# Fitting a nanobody to an E2 ubiquitin-conjugating enzyme

How can a binder cover greasy side chains without stranding the polar groups between them? That is the problem at this site on a flowering-plant E2 ubiquitin-conjugating enzyme, where a helix, strands and a loop place methionine, phenylalanine and valine beside lysine, glutamine and aspartate.

Target sequence: MSTPAKKRLMRDFKRLQQDPPAGISGAPYDSNIMLWNAVIFGPDDTPWDGGTFKMTLQFSEDYPNKPPRVHFVSRMFHPNIYADGSICLDILQNQWSPIYDVAAILTSIQSLLSDPNPNSPANSEAARLFSENKRDYNRKVREIVEQSWTAD

Starting nanobody: EVQLVESGGGLVQPGGSLRLSCAASGFFFDLYNMSWVRQAPGKGLEWVAVISFDEDKKDYVDSVKGRFTISRDNAKKSLYLQMNSLRAEDTAVYYCARNSPIPLSGRRFAIDVRGQGTLVTVSS

Backbone model:
Amino acid sequence: MSTPAKKRLMRDFKRLQQDPPAGISGAPYDSNIMLWNAVIFGPDDTPWDGGTFKMTLQFSEDYPNKPPRVHFVSRMFHPNIYADGSICLDILQNQWSPIYDVAAILTSIQSLLSDPNPNSPANSEAARLFSENKRDYNRKVREIVEQSWTAD
Amino acid sequence: EVQLVESGGGLVQPGGSLRLSCAASGFFFDLYNMSWVRQAPGKGLEWVAVISFDEDKKDYVDSVKGRFTISRDNAKKSLYLQMNSLRAEDTAVYYCARNSPIPLSGRRFAIDVRGQGTLVTVSS
Repeated sequence: MSTPAKKRLMRDFKRLQQDPPAGISGAPYDSNIMLWNAVIFGPDDTPWDGGTFKMTLQFSEDYPNKPPRVHFVSRMFHPNIYADGSICLDILQNQWSPIYDVAAILTSIQSLLSDPNPNSPANSEAARLFSENKRDYNRKVREIVEQSWTAD
Repeated sequence: EVQLVESGGGLVQPGGSLRLSCAASGFFFDLYNMSWVRQAPGKGLEWVAVISFDEDKKDYVDSVKGRFTISRDNAKKSLYLQMNSLRAEDTAVYYCARNSPIPLSGRRFAIDVRGQGTLVTVSS
């Protein structure tokens, strides 16, 4: 039986295929529309450029009233991304709105890569380097970009 | 488990016709664009045709335009290829394939799943 959440996720997937936003992609698991694989390509003209960052989204039956649980599978080094790949981003927490769809979620995460939020540090070393030593920050980000090419 | 099972291949004379079928299972068929690809003896894979999940868009490699028609039946989870005016150069193993929704490179049509194939031989 198809639930409202599953019907909405089918529409989100169709929209992604018909009008794909630049630099992001996503698809449900073959047997479970509530679990998705996604990819974020690093934004142009940033140290993230060329990166291919894999992530998963887990939706609940309350979607779109509640956001999915989202985490990176690829190794990340970013002020707002925890070591386990979970993301400190307001639209995934207290600023969620049911008007957001999967495309909006993925584009917001892509924008976060180039525009960290200093008020939500999840990785203290990344946050410190971003504010105090941008050259070393960018070097570590470039290492992460290279690692994304060989990750599972 | 995702499965794509092709059928309908065989031996046919030049100018003849065949209809290939593909039975799909293990995924949400009506959400995916689908393709036919083929591999001639000793050659690499060639993309032949694609149809969108909602049937609104179809496209073909130039060498088969006007002769081949791709179609699908989402209720039956089936993909089809009607092949008319067959030529010797159409001889190949034909594969039913699911298009990847995640583009990984500059490939025109990325394929993430394909079947075992069905042999089409066009010969006098």

All structures and changes in binding described here are computed, and none is measured. Numbering runs sequentially along each chain, without an antibody scheme. Each design is built from and compared with the best so far, the incumbent.

## D54Y

Binder Asp54, in CDR2, grazes target Gln18. What does tyrosine do here?

It is expected to hurt. No reliable pose emerges, but the ring may be too bulky beside the target helix.

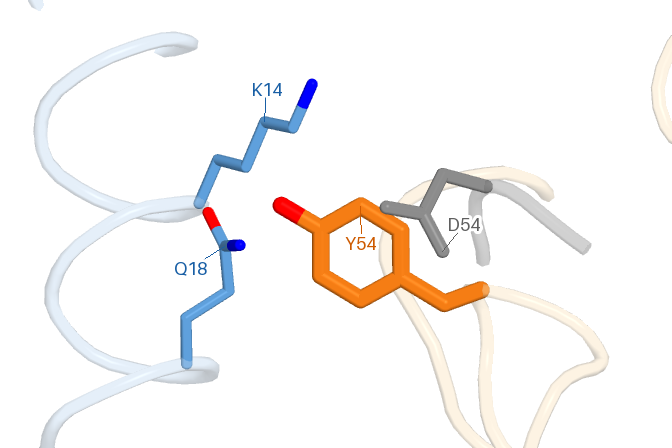
D54Y near target Lys14 and Gln18, with the old side chain gray, the new one orange and target residues blue. Dashes in these pictures mark polar contacts in a single prediction; a bond that most other predictions lack is treated as absent in the text.

## N33A + I102D

Binder Asn33 in CDR1 brushes target Gln17, while Ile102 in CDR3 rests on target Ser25 and Val39. How do alanine and aspartate fare?

Computed binding goes down, and the pose is uncertain. Burying a charge against valine is a plausible cost, though alanine may contribute.

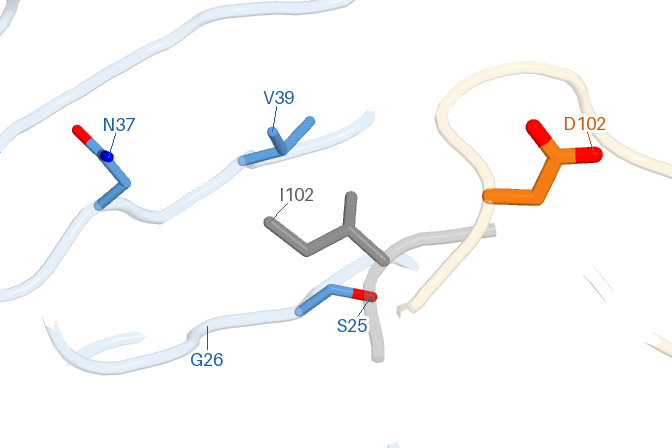
I102D laid onto the earlier design's pose, near target Ser25 and Val39.

## L31M + R98I

Binder Leu31 in CDR1 nestles against target Met10, Phe13 and Lys14, and its backbone hydrogen-bonds to target Gln17. CDR3's Arg98 forms a salt bridge with target Asp30. What follows from replacing both?

The design is predicted to bind worse and cannot be placed reliably. Isoleucine cannot form a salt bridge, and flexible methionine may fit less snugly than leucine.

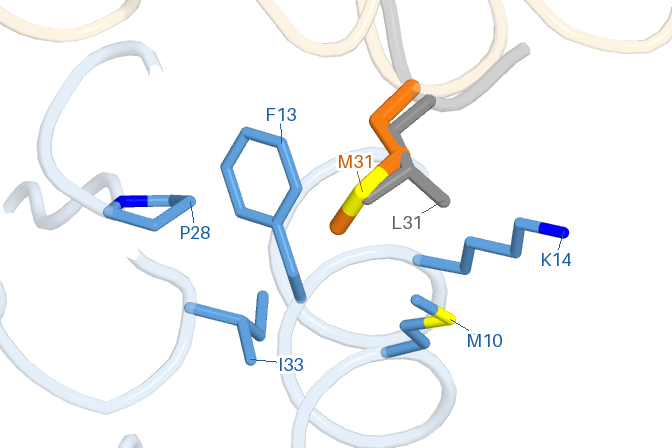
L31M beside target Met10, Phe13 and Lys14.

## F53Y

Binder Phe53, in CDR2, lies against target Lys14 and Gln18. Does adding a hydroxyl matter?

Computed binding drops, leaving no dependable pose. Perhaps the hydroxyl crowds the helix or sheds water without finding a partner.

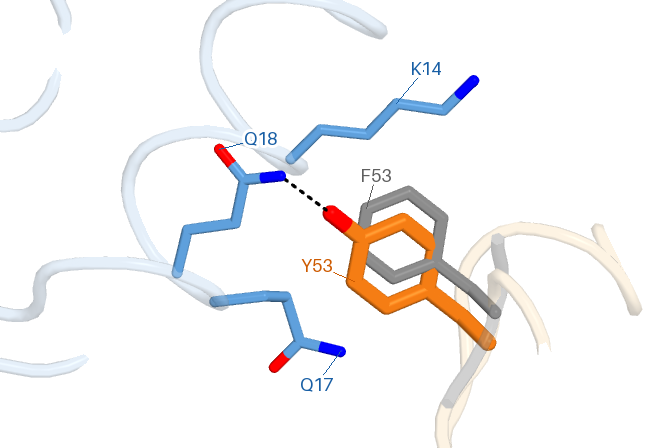
F53Y beside target Lys14, Gln17 and Gln18.

## D30E + K58I

The binder's own Asp30, in CDR1, just reaches target Lys14, and its Lys58, in CDR2, has no lasting contact. What do a longer acid and a nonpolar side chain bring?

Together they are expected to help, and this design becomes the incumbent. Neither new residue steadily touches the target, so their contacts do not explain the gain.

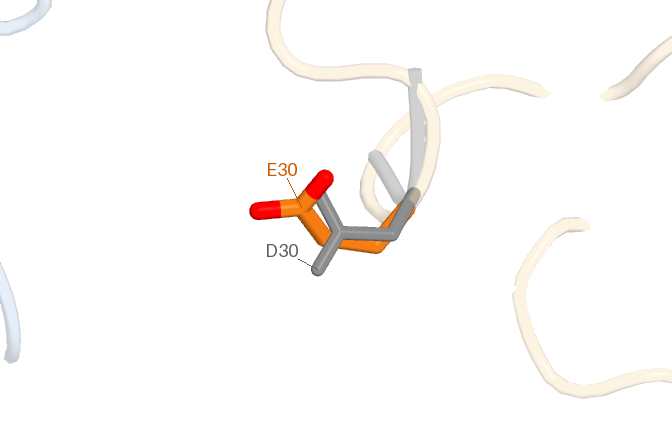
D30E, with no target residue close enough to draw.

## F27R + F53Q

In the incumbent, CDR1's Phe27 skims target Asp30, and binder Phe53 covers target Lys14, Gln17 and Gln18. How do polar replacements for both rings perform?

They are predicted to make binding worse. Binder Arg27 finds no steady partner, and Gln53 only grazes the two glutamines. Binder Pro103 gains contact with target Phe41, but binder Phe28 leaves target Ser31 and binder Asp54 loses a hydrogen bond to target Gln18. Thinner packing on the helix is a likely cost.

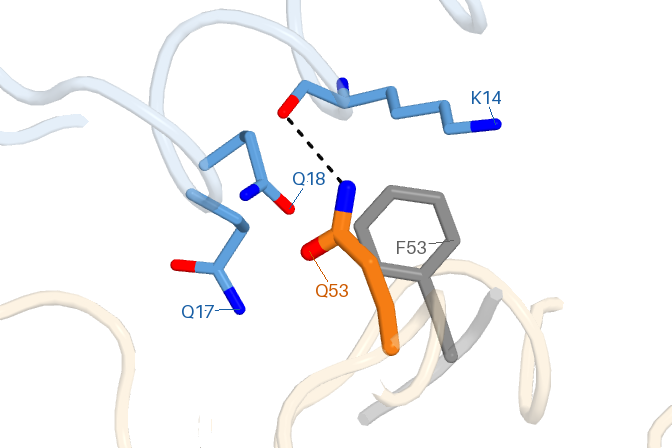
F53Q beside target Lys14, Gln17 and Gln18.

## L31G + D54R

Binder Leu31 sits against target Met10, Phe13 and Lys14, while binder Asp54 hydrogen-bonds to target Gln18. What if one loses its side chain and the other reverses its charge?

Computed binding goes down sharply, with no trustworthy pose. Glycine probably leaves a hydrophobic gap, and arginine may be repelled by target Lys14.

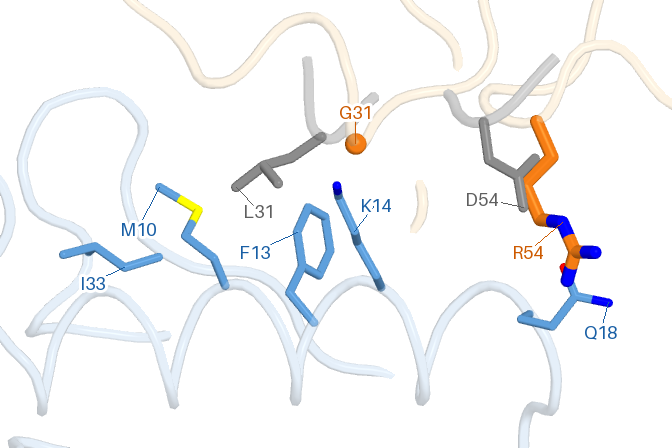
L31G + D54R near target Met10, Phe13, Lys14 and Gln18.

## N33Q + F53N

Binder Asn33 lightly touches target Gln17, which binder Phe53 covers along with Lys14 and Gln18. Do new amides suit this glutamine-rich stretch?

The pair is expected to hurt. Its placement is unresolved, but a small amide probably cannot replace the ring's broad face.

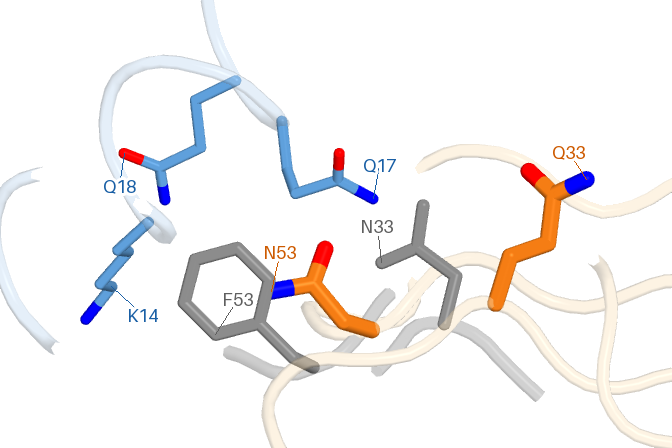
N33Q + F53N near target Lys14, Gln17 and Gln18.

## G26H + Y32L

In CDR1, Gly26 hydrogen-bonds through its backbone to target Ser31, and Tyr32 leans on target Phe13. What do histidine and leucine change?

Predicted binding stays about level, and the incumbent remains. Binder Leu32 still meets target Phe13, suggesting that a ring is optional there. Binder His26 merely brushes target Asp30, binder Phe28 leaves target Ser31, and binder Leu31 loses its backbone bond to target Gln17.

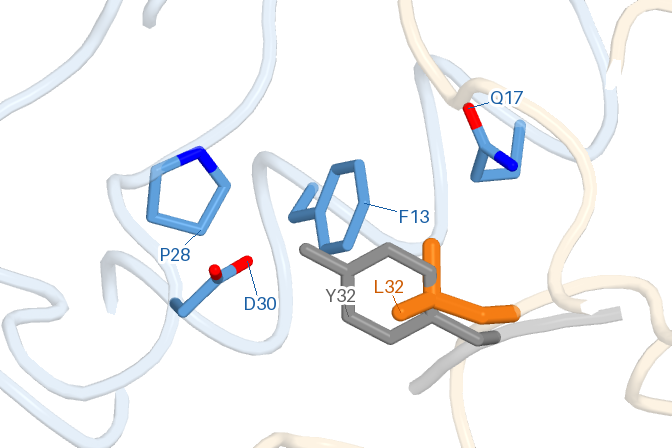
Y32L near target Phe13, Gln17, Pro28 and Asp30.

## F28Y + G106D

CDR1's Phe28 contacts target Met10, Asp30, Ser31 and Ile33, whereas CDR3's Gly106 has no regular partner. What comes of adding a hydroxyl and an acid?

Computed binding goes up, and both substitutions carry forward. Binder Tyr28 keeps the ring's contacts and adds a hydrogen bond to the backbone of target Ile33. That bond is a plausible cause, since binder Asp106 makes no steady contact, but neither substitution is tested alone.

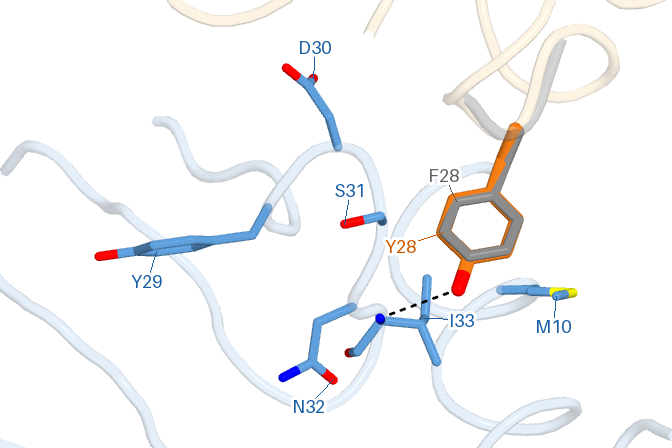
F28Y near target Met10, Asp30, Ser31 and Ile33.

## L31D

Binder Leu31 touches target Lys14 as well as Met10 and Phe13. Can aspartate take advantage of the lysine?

The design is predicted to bind far worse and has no convincing pose. The patch seems to need hydrocarbon, and stripping water from a carboxylate probably outweighs any attraction to lysine.

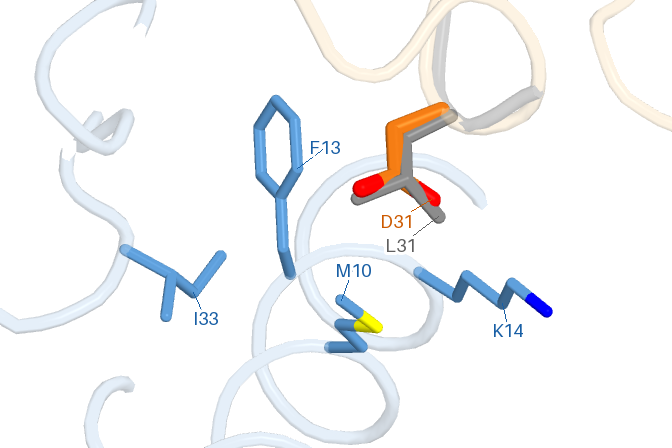
L31D laid onto the earlier design's pose, near target Met10, Phe13 and Lys14.

## E55G + A110N

Neither Glu55 in CDR2 nor Ala110 in CDR3 consistently touches the target. Are they free to change?

Changing them is expected to hurt. The replacements also lack steady contacts, so the interface offers no explanation, although altered loop shape is possible.

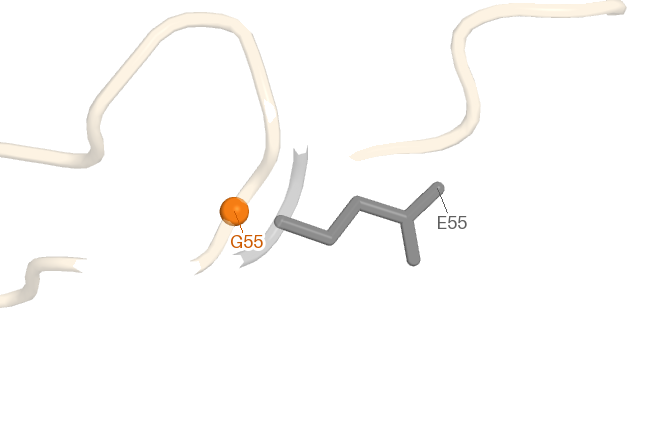
E55G, with no target residue near enough to show.

## G26H + F53W

Binder Gly26 now skims target Asp30 and Ser31, while binder Phe53 still covers target Lys14, Gln17 and Gln18. What does more bulk at both positions do?

Computed binding goes down steeply. Binder His26 makes a backbone hydrogen bond to target Ser31 and Trp53 keeps the old ring's partners, but binder Leu31 loses target Met10. The larger ring may shift the binder along the helix, though histidine could share the blame.

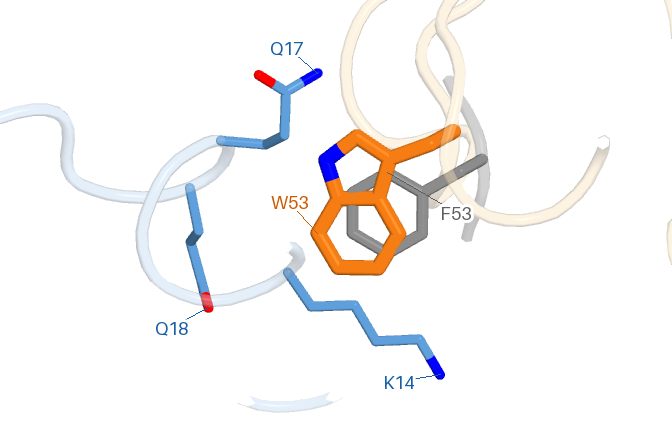
F53W beside target Lys14, Gln17 and Gln18.

## F53T + R98N

Binder Phe53 rests on the target helix, and binder Arg98 pairs with target Asp30. Can smaller polar residues stand in?

This design is predicted to bind much worse, and its position is uncertain. Giving up both ring packing and a salt bridge probably loosens separate parts of the interface at once.

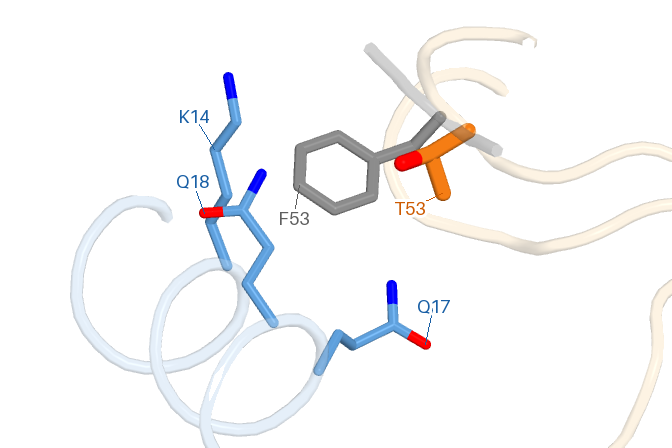
F53T beside target Lys14, Gln17 and Gln18.

## P103I

Binder Pro103, in CDR3, makes glancing contact with Ser25 and Phe41 on the target's strands. How does isoleucine compare?

It is expected to help, and this design becomes the incumbent. Ile103 presses against both residues and hydrogen-bonds through its backbone to Ser25, while binder Leu104 gains contact with target Val39. Replacing proline frees a backbone NH and adds a branched side chain, which probably lets the loop settle onto the strands.

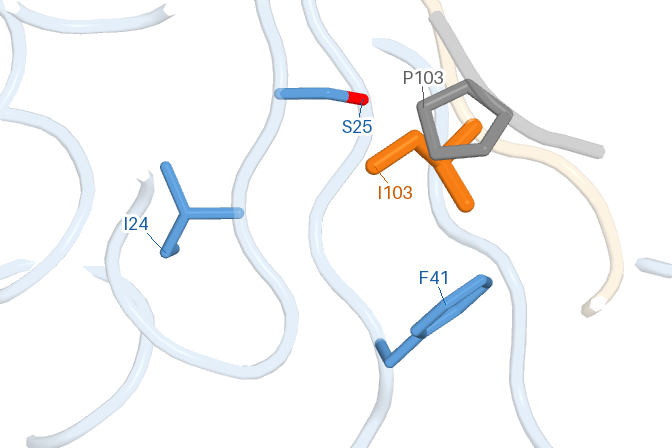
P103I near target Ile24, Ser25 and Phe41.

## D30E + K58I + F28Y + G106D + P103I

The best design overall carries these substitutions and is predicted to bind far better than the start, with moderate confidence in its modelled interface.

Final sequence: EVQLVESGGGLVQPGGSLRLSCAASGFYFELYNMSWVRQAPGKGLEWVAVISFDEDKIDYVDSVKGRFTISRDNAKKSLYLQMNSLRAEDTAVYYCARNSPIILSDRRFAIDVRGQGTLVTVSS

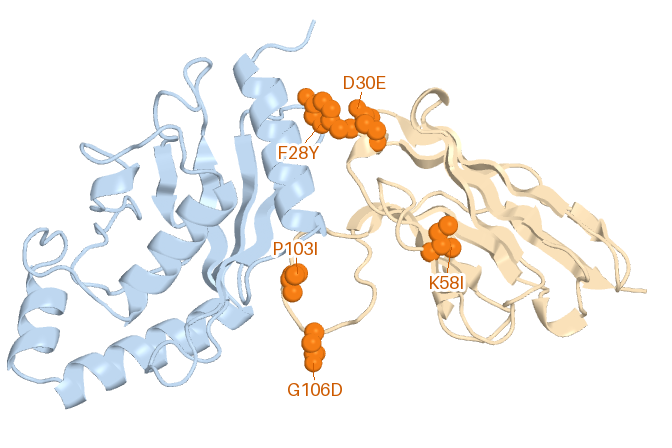
The final complex, with the target pale blue, the binder pale orange and side chains that differ from the start as orange spheres.

Against the target helix, the predictions favor a binder with leucine at 31, phenylalanine at 53 and a small hydrogen-bonding aspartate at 54, with tyrosine or perhaps leucine at 32. At the target loop, they favor tyrosine at 28, which both packs and hydrogen-bonds, and arginine at 98 opposite target Asp30, though both are changed only alongside other substitutions. Over the strands, they favor branched hydrophobic residues at binder positions 102 to 104, with a backbone free to bond at 103.

They argue against aspartate at 31 and probably 102, bulky residues at 54, and larger or more polar replacements at 53. Even binder positions without steady target contacts cannot be assumed free to change.